Nanobody design against ribonuclease VapC

Target, ribonuclease VapC from Sphingomonadales: MLIDTNVWSELTRKRPDAAVDAWMIRNFDRCMLSTIVLGEIRYGIALAQGARQRDLQAFHDDVLVRLGSRIVDFDDSAAASWGQLRARLRRAGQLFGERDMLIAAHAMSLGVPLVTRNVAEMSQSGADIINPWQP

Starting nanobody, numbered sequentially: QVQLVETGGGLVQPGGSLKLSCAASGSVSLGFTMGWYRQAPGKQRELVATMTAAGTINSEDSVKGRFTISRDNAKNTVYLQMNSLKPEDTAVYYCNARRIVNRDYQYWGQGTQVTVSS

Backbone model:
Amino acid sequence: MLIDTNVWSELTRKRPDAAVDAWMIRNFDRCMLSTIVLGEIRYGIALAQGARQRDLQAFHDDVLVRLGSRIVDFDDSAAASWGQLRARLRRAGQLFGERDMLIAAHAMSLGVPLVTRNVAEMSQSGADIINPWQP
Amino acid sequence: QVQLVETGGGLVQPGGSLKLSCAASGSVSLGFTMGWYRQAPGKQRELVATMTAAGTINSEDSVKGRFTISRDNAKNTVYLQMNSLKPEDTAVYYCNARRIVNRDYQYWGQGTQVTVSS
């Protein structure tokens, strides 16, 4: 299952949503991280300051150790899926955010569900969507 | 739900050794610092040693060189190798897991007794 940035961000909140936290505990062994989402996480760390930045960096390092080979590149297969998706949505008048289409296409290229809070737009992609806030 | 289970406590003579083990259920090692605290009778609970999955260690000066913390990330298990034990190391040893980014999000074990006496 490919995890969207909003799920990772929830885990770092002061009071994470209990359903999201429980879902991640149960399903972590099957979770994958796109290198696009990795980039967004690193951007958030770069914007943070002081003790918060150090804590986020330590959390990030820990997650990378646990994920190992489940960090997946946005490769040429993902790029092909994105091009096809974007053309289909353009013809249908249903384009949505470029980042969201990249992540949806990555999940589709891997043949796995996308785990995200953003159900409404992501559902237009044809990807299988899991919302851990409302399972 | 996360549960922490300690094993390895017991009675040992001064100069002896013990190895404590703490196994965690679920994904507690995902962004958690794990480690050991201890509480002697009539005293406050104090840090012994903690370790992240990435290998960052924090330990109390009084145990450095005698106690070694290690971690098996695949088993969600943290270990404390205690060597050169002294009577003042007598305490209940508690396992702790605390989320790195959210300190209110933590779990404690039930504790294991370590007694060092002649």

All structures and binding outcomes here are computational estimates, and none has been measured.

1. S29->Q and L30->I in CDR1 are predicted to strengthen binding, and this design becomes the reference, the best so far and the base for further swaps. Q29 gives up serine's hydrogen bond to target R66. Where L30 lay against target F28 and V63, I30 meets L11, M24, I25 and F28. That broader hydrophobic fit may outweigh both the lost bond and the new proximity of binder R71 to the like-charged target R66.

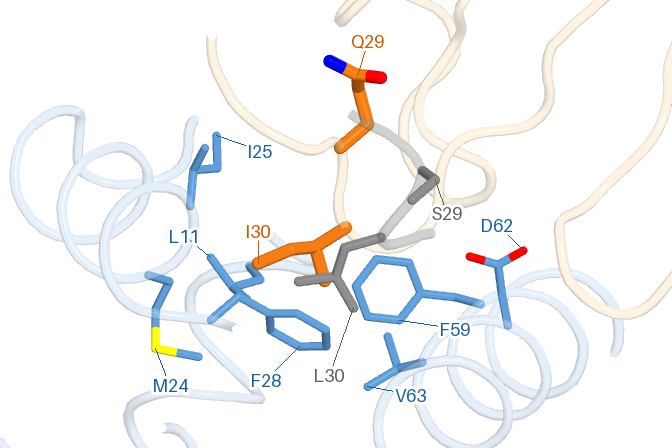
L30->I and S29->Q with target L11, M24, I25 and F28, showing old side chains in gray, new ones in orange and target residues in blue. In every panel, a dashed line is a polar contact in that particular model; only those that persist from model to model count as bonds in the text.

2. Q29->Y and G31->F in CDR1 are predicted to weaken binding, so the reference stays. Y29 gains a backbone hydrogen bond with target R66, while F31 trades glycine's backbone bond to target D62 for packing against L11 and F59. Binder I30 loses target M24, and binder N76 its bond to R66, suggesting that the added rings displace their neighbors.

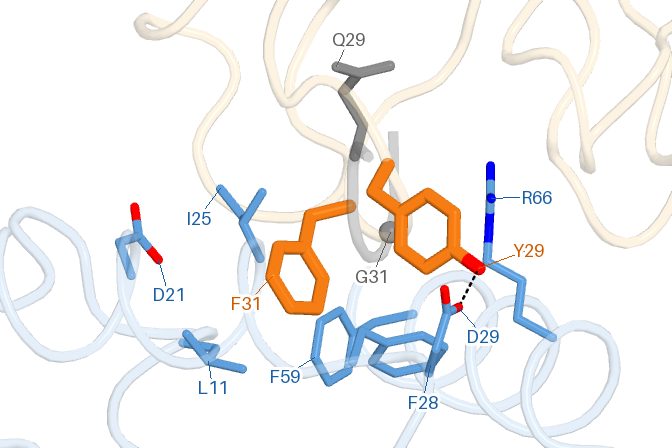
G31->F and Q29->Y with target L11, F59 and R66.

3. S27->A, A54->L and V101->L, one in each CDR, are strongly disfavored by the calculation and are dropped. In the reference, S27 touches target I25, A54 touches D61, and V101 sits among T12, D55, L56 and F59. The variant has no reliable placement, so contacts cannot identify the cause.

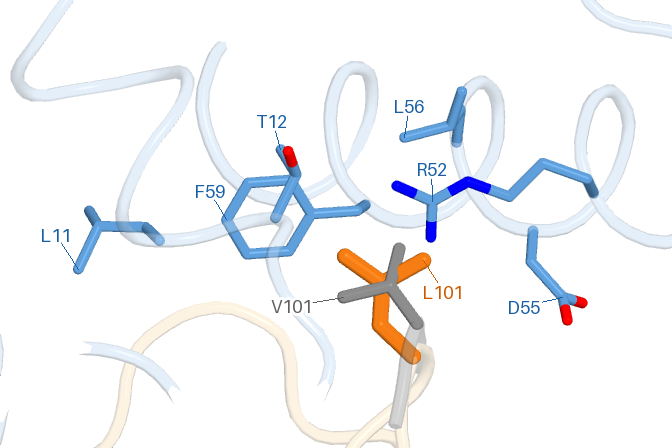
V101->L with target T12, D55, L56 and F59.

4. S27->D, G31->E and V101->F underperform badly in silico and are discarded. The binding mode becomes uncertain. An acid at binder position 31, which had bonded to target D62, could be repelled there, though this round does not isolate it.

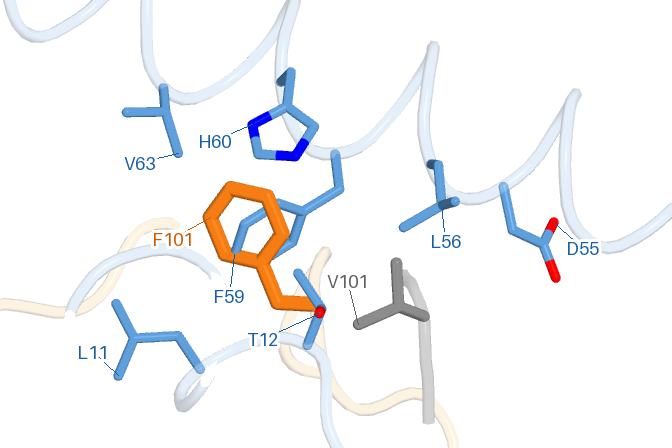
V101->F laid onto the earlier design's pose, with target T12, L56 and F59.

5. G31->Y in CDR1 and I100->Y in CDR3 are predicted to diminish binding sharply, leaving the reference unchanged. Both original residues contact target D62, and I100 also meets D55, A58 and F59. No dependable complex emerges, perhaps because the rings crowd this helix.

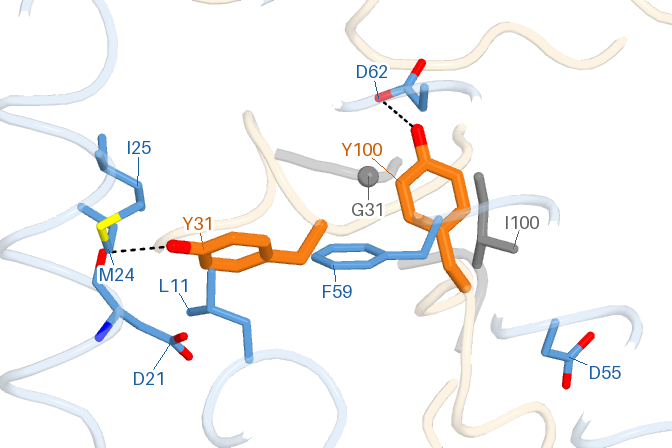
I100->Y and G31->Y with target D55, F59 and D62.

6. F32->L, A53->G and N102->E are computed to be highly unfavorable and are set aside. F32 only grazed target D62, but A53 rested against R66 and N102 bonded to the K14 backbone. Lost CDR2 packing or a disturbed CDR3 bond could matter, but the new geometry is too uncertain to tell.

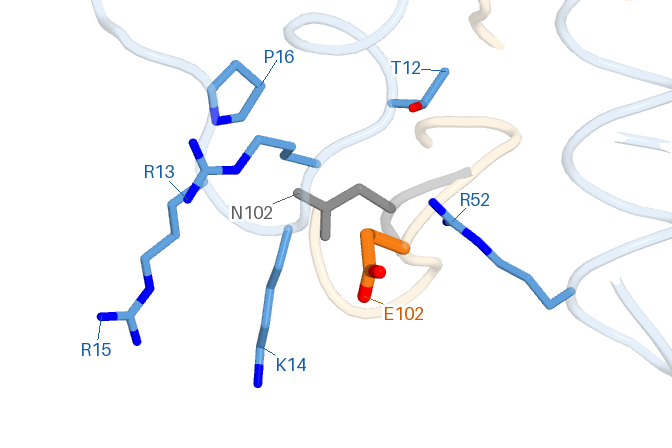
N102->E with target R13, K14 and P16.

7. Q29->F in CDR1 and Y105->R in CDR3 underperform in silico and are not kept. F29 adds a backbone hydrogen bond with target R66, and R105 replaces tyrosine's hydrogen bond and packing at target D21 with a salt bridge. Binder R103 also pairs with target D55. These apparent gains leave the decline unexplained.

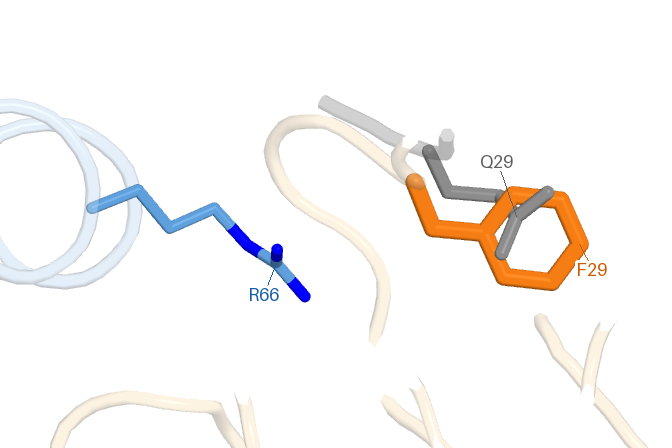
Q29->F with target R66.

8. Q29->G, I30->R and G31->L are predicted to weaken binding greatly, and the reference holds. The variant finds no convincing position. Arginine plausibly suits the hydrophobic site of I30 poorly, since target L11, M24, I25 and F28 offer its charge no partner, but the flanking CDR1 swaps may contribute.

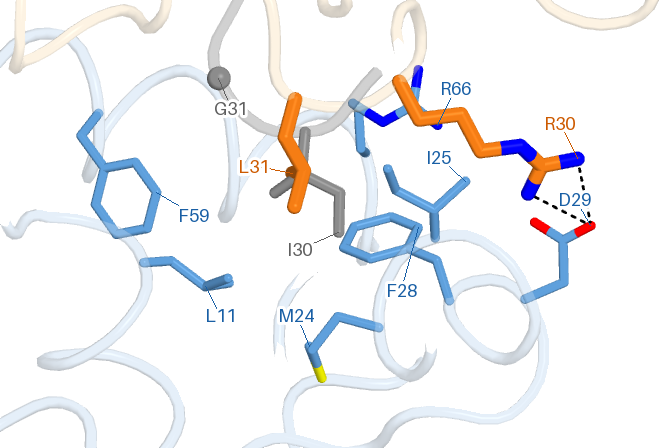
I30->R and G31->L with target L11, M24, I25 and F28.

9. The calculation strongly disfavors F32->L, R99->I and R103->K, which are dropped. F32 and R103 had little contact, whereas CDR3's R99 bonded to the target L11 backbone, paired with D21 and touched F59. An isoleucine side chain cannot supply those polar links, a possible cause, although no trustworthy structure results.

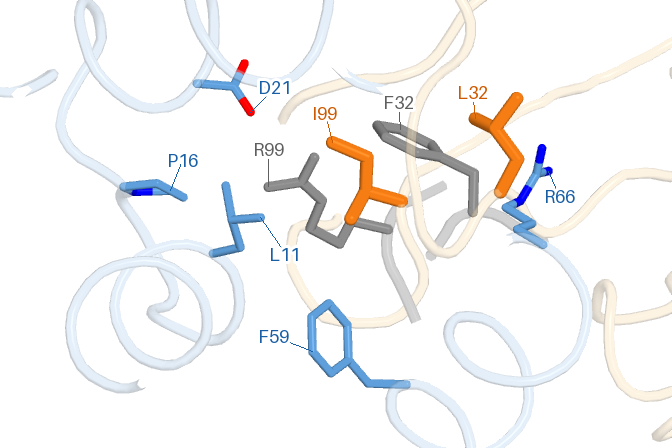
R99->I and F32->L with target L11, D21 and F59.

10. S27->P, A53->V and V101->F are predicted to boost binding and give the new reference. P27 retains target I25, and F101 occupies valine's site without its backbone bond to target R52. V53 keeps the backbone bond to target D62 and extends its packing from R66 to D62 and V65, which may drive the gain. Binder R99 shifts from target D21 and F59 toward R13, K14 and P16.

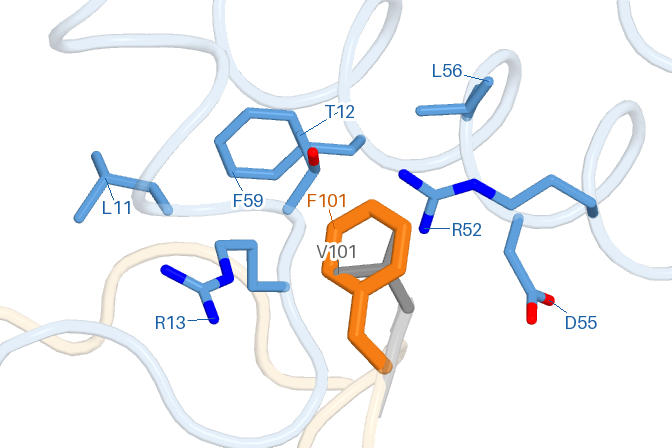
V101->F with target T12, D55, L56 and F59.

11. I100->Y and F101->L in CDR3 are computed to be very unfavorable, so the reference stands. The replaced residues covered target T12, D55, L56, A58 and F59, and their successors cannot be placed reliably. As in round 5, tyrosine may be too bulky at position 100.

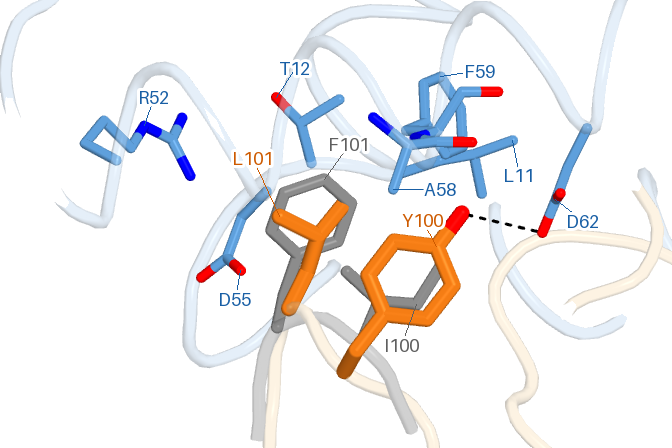
F101->L and I100->Y with target T12, D55, A58 and F59.

12. P27->S, V28->I and V53->A are predicted to diminish binding and are not carried forward. S27 only brushes target I25, and I28 remains as peripheral as valine. A53 still touches target D62 but loses the backbone bond and the packing against V65 and R66, consistent with a useful role for valine in CDR2.

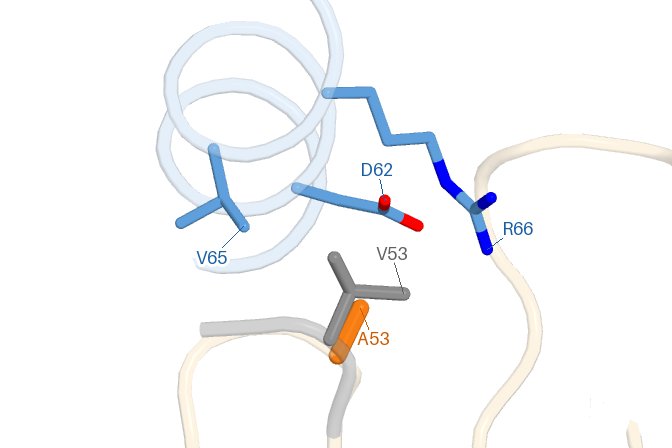
V53->A with target D62, V65 and R66.

13. With G31->P, F101->L and N102->H, the design outperforms the reference in silico and replaces it. Glycine had skimmed target F59, whereas P31 nestles against F28, D62 and V63 and may stiffen CDR1. L101 keeps target T12, D55 and F59 but loses L56. H102 trades contact with target K14 for hydrogen bonds to the L11 and R13 backbone, which binder R99 relinquishes, and rests against L11 and P16. Leucine at 101 is thus tolerated here, despite rounds 3 and 11.

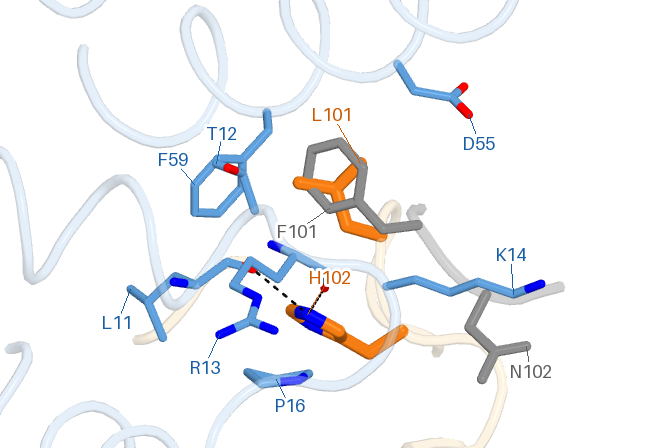
F101->L and N102->H with target L11, T12, R13, P16 and F59.

14. I30->R and Y105->V are predicted to weaken binding severely and are discarded. No credible arrangement is found. Arginine again puts charge where isoleucine met target I25 and F28, while valine cannot reproduce tyrosine's hydrogen bond to target D21. Either could be responsible.

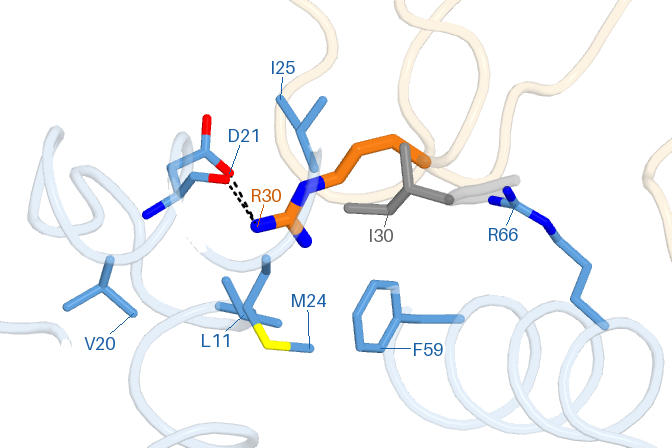
I30->R with target L11, M24 and I25.

15. P31->Y and Y105->N are heavily disfavored by the calculation, and the reference remains. The variant's contacts are unresolved. Tyrosine may overfill proline's site at target F28, D62 and V63, and asparagine may be too short to span target D21 and I25.

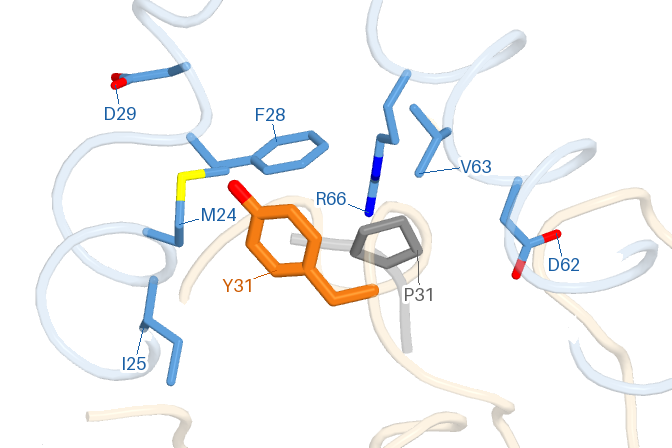
P31->Y laid onto the earlier design's pose, with target F28, D62 and V63.

16. A54->N, I100->Y and Y105->H underperform by a wide margin in silico and are dropped. N54 keeps alanine's contacts and adds target V65, while Y100 reaches only the same D55 and A58 as isoleucine. H105 loses target I25 and the hydrogen bond to D21, which it now scarcely reaches. That loss and unproductive bulk at 100 are both plausible causes.

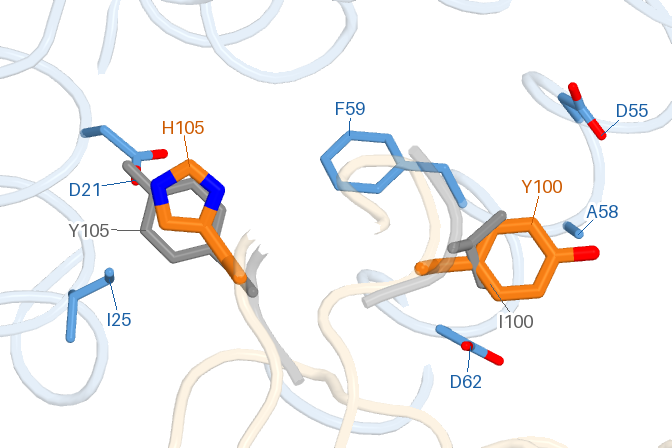
I100->Y and Y105->H with target D21, I25, D55 and A58.

17. L101->H, H102->M and Y105->K in CDR3 are predicted to leave binding about unchanged, so the reference is retained. H101 adds target L56 and a bond to the T12 backbone. M102 loses histidine's backbone bonds but lies against target P16 and D21, and K105 exchanges tyrosine's contacts for a salt bridge to D21. Gains and losses appear to cancel.

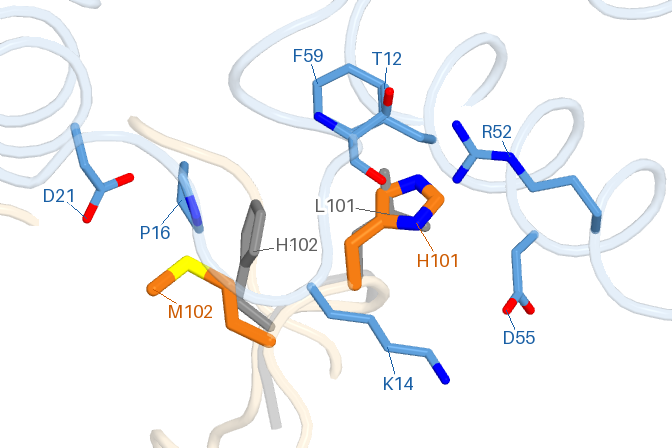
L101->H and H102->M with target T12, P16, D21 and F59.

18. P27->M, L101->N and Y105->I are computed to be strongly unfavorable and are not adopted. The complex cannot be modelled with confidence. Asparagine may cover target T12 and F59 less well than leucine, isoleucine lacks a hydroxyl for target D21, and methionine removes proline's rigidity beside target I25.

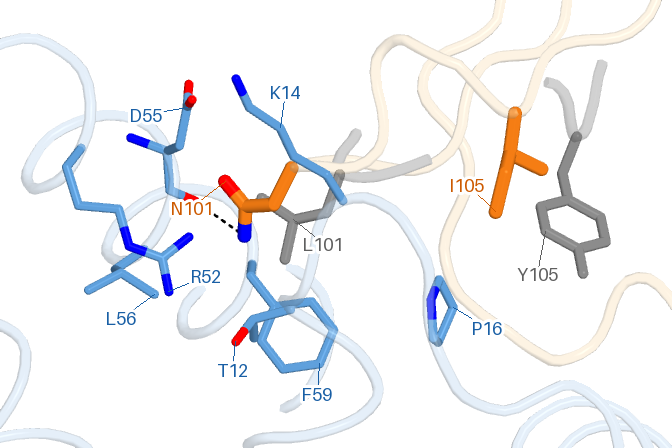
L101->N and Y105->I with target T12, D55 and F59.

The best design comes from round 13. It has a confidently modelled interface and is predicted to bind far more strongly than the start, carrying S27->P, S29->Q, L30->I, G31->P, A53->V, V101->L and N102->H.

Final nanobody: QVQLVETGGGLVQPGGSLKLSCAASGPVQIPFTMGWYRQAPGKQRELVATMTVAGTINSEDSVKGRFTISRDNAKNTVYLQMNSLKPEDTAVYYCNARRILHRDYQYWGQGTQVTVSS

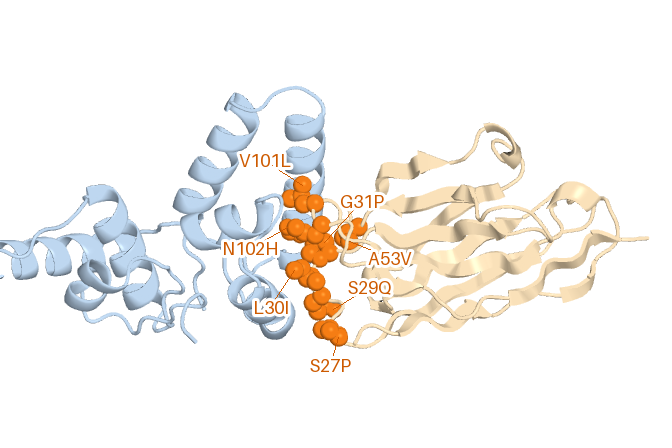
The final complex, with the target pale blue, the binder pale orange and side chains that differ from the start as orange spheres.

The predictions favor compact hydrophobic side chains against this target's helices, though every round combined swaps, so individual roles are inferred. Binder P27, I30 and P31 cover target I25, F28 and V63, while V53 meets D62, V65 and R66. Backbone hydrogen bonds with target D62 and R66 accompany this packing.

In CDR3, the predictions favor isoleucine at 100 against target D55 and A58. Position 101 is more permissive, with valine, phenylalanine, leucine and histidine all able to cover target T12 and F59. Polar links come from binder H102 to the target backbone at L11 and R13, and from binder R99 and Y105 to target D21. Lysine at 105 is tolerated in one combination.

The predictions argue against arginine at binder position 30, large or acidic residues at 31, tyrosine at 100, and shorter replacements for R99 or Y105. Added salt bridges or larger rings do not necessarily improve predicted binding.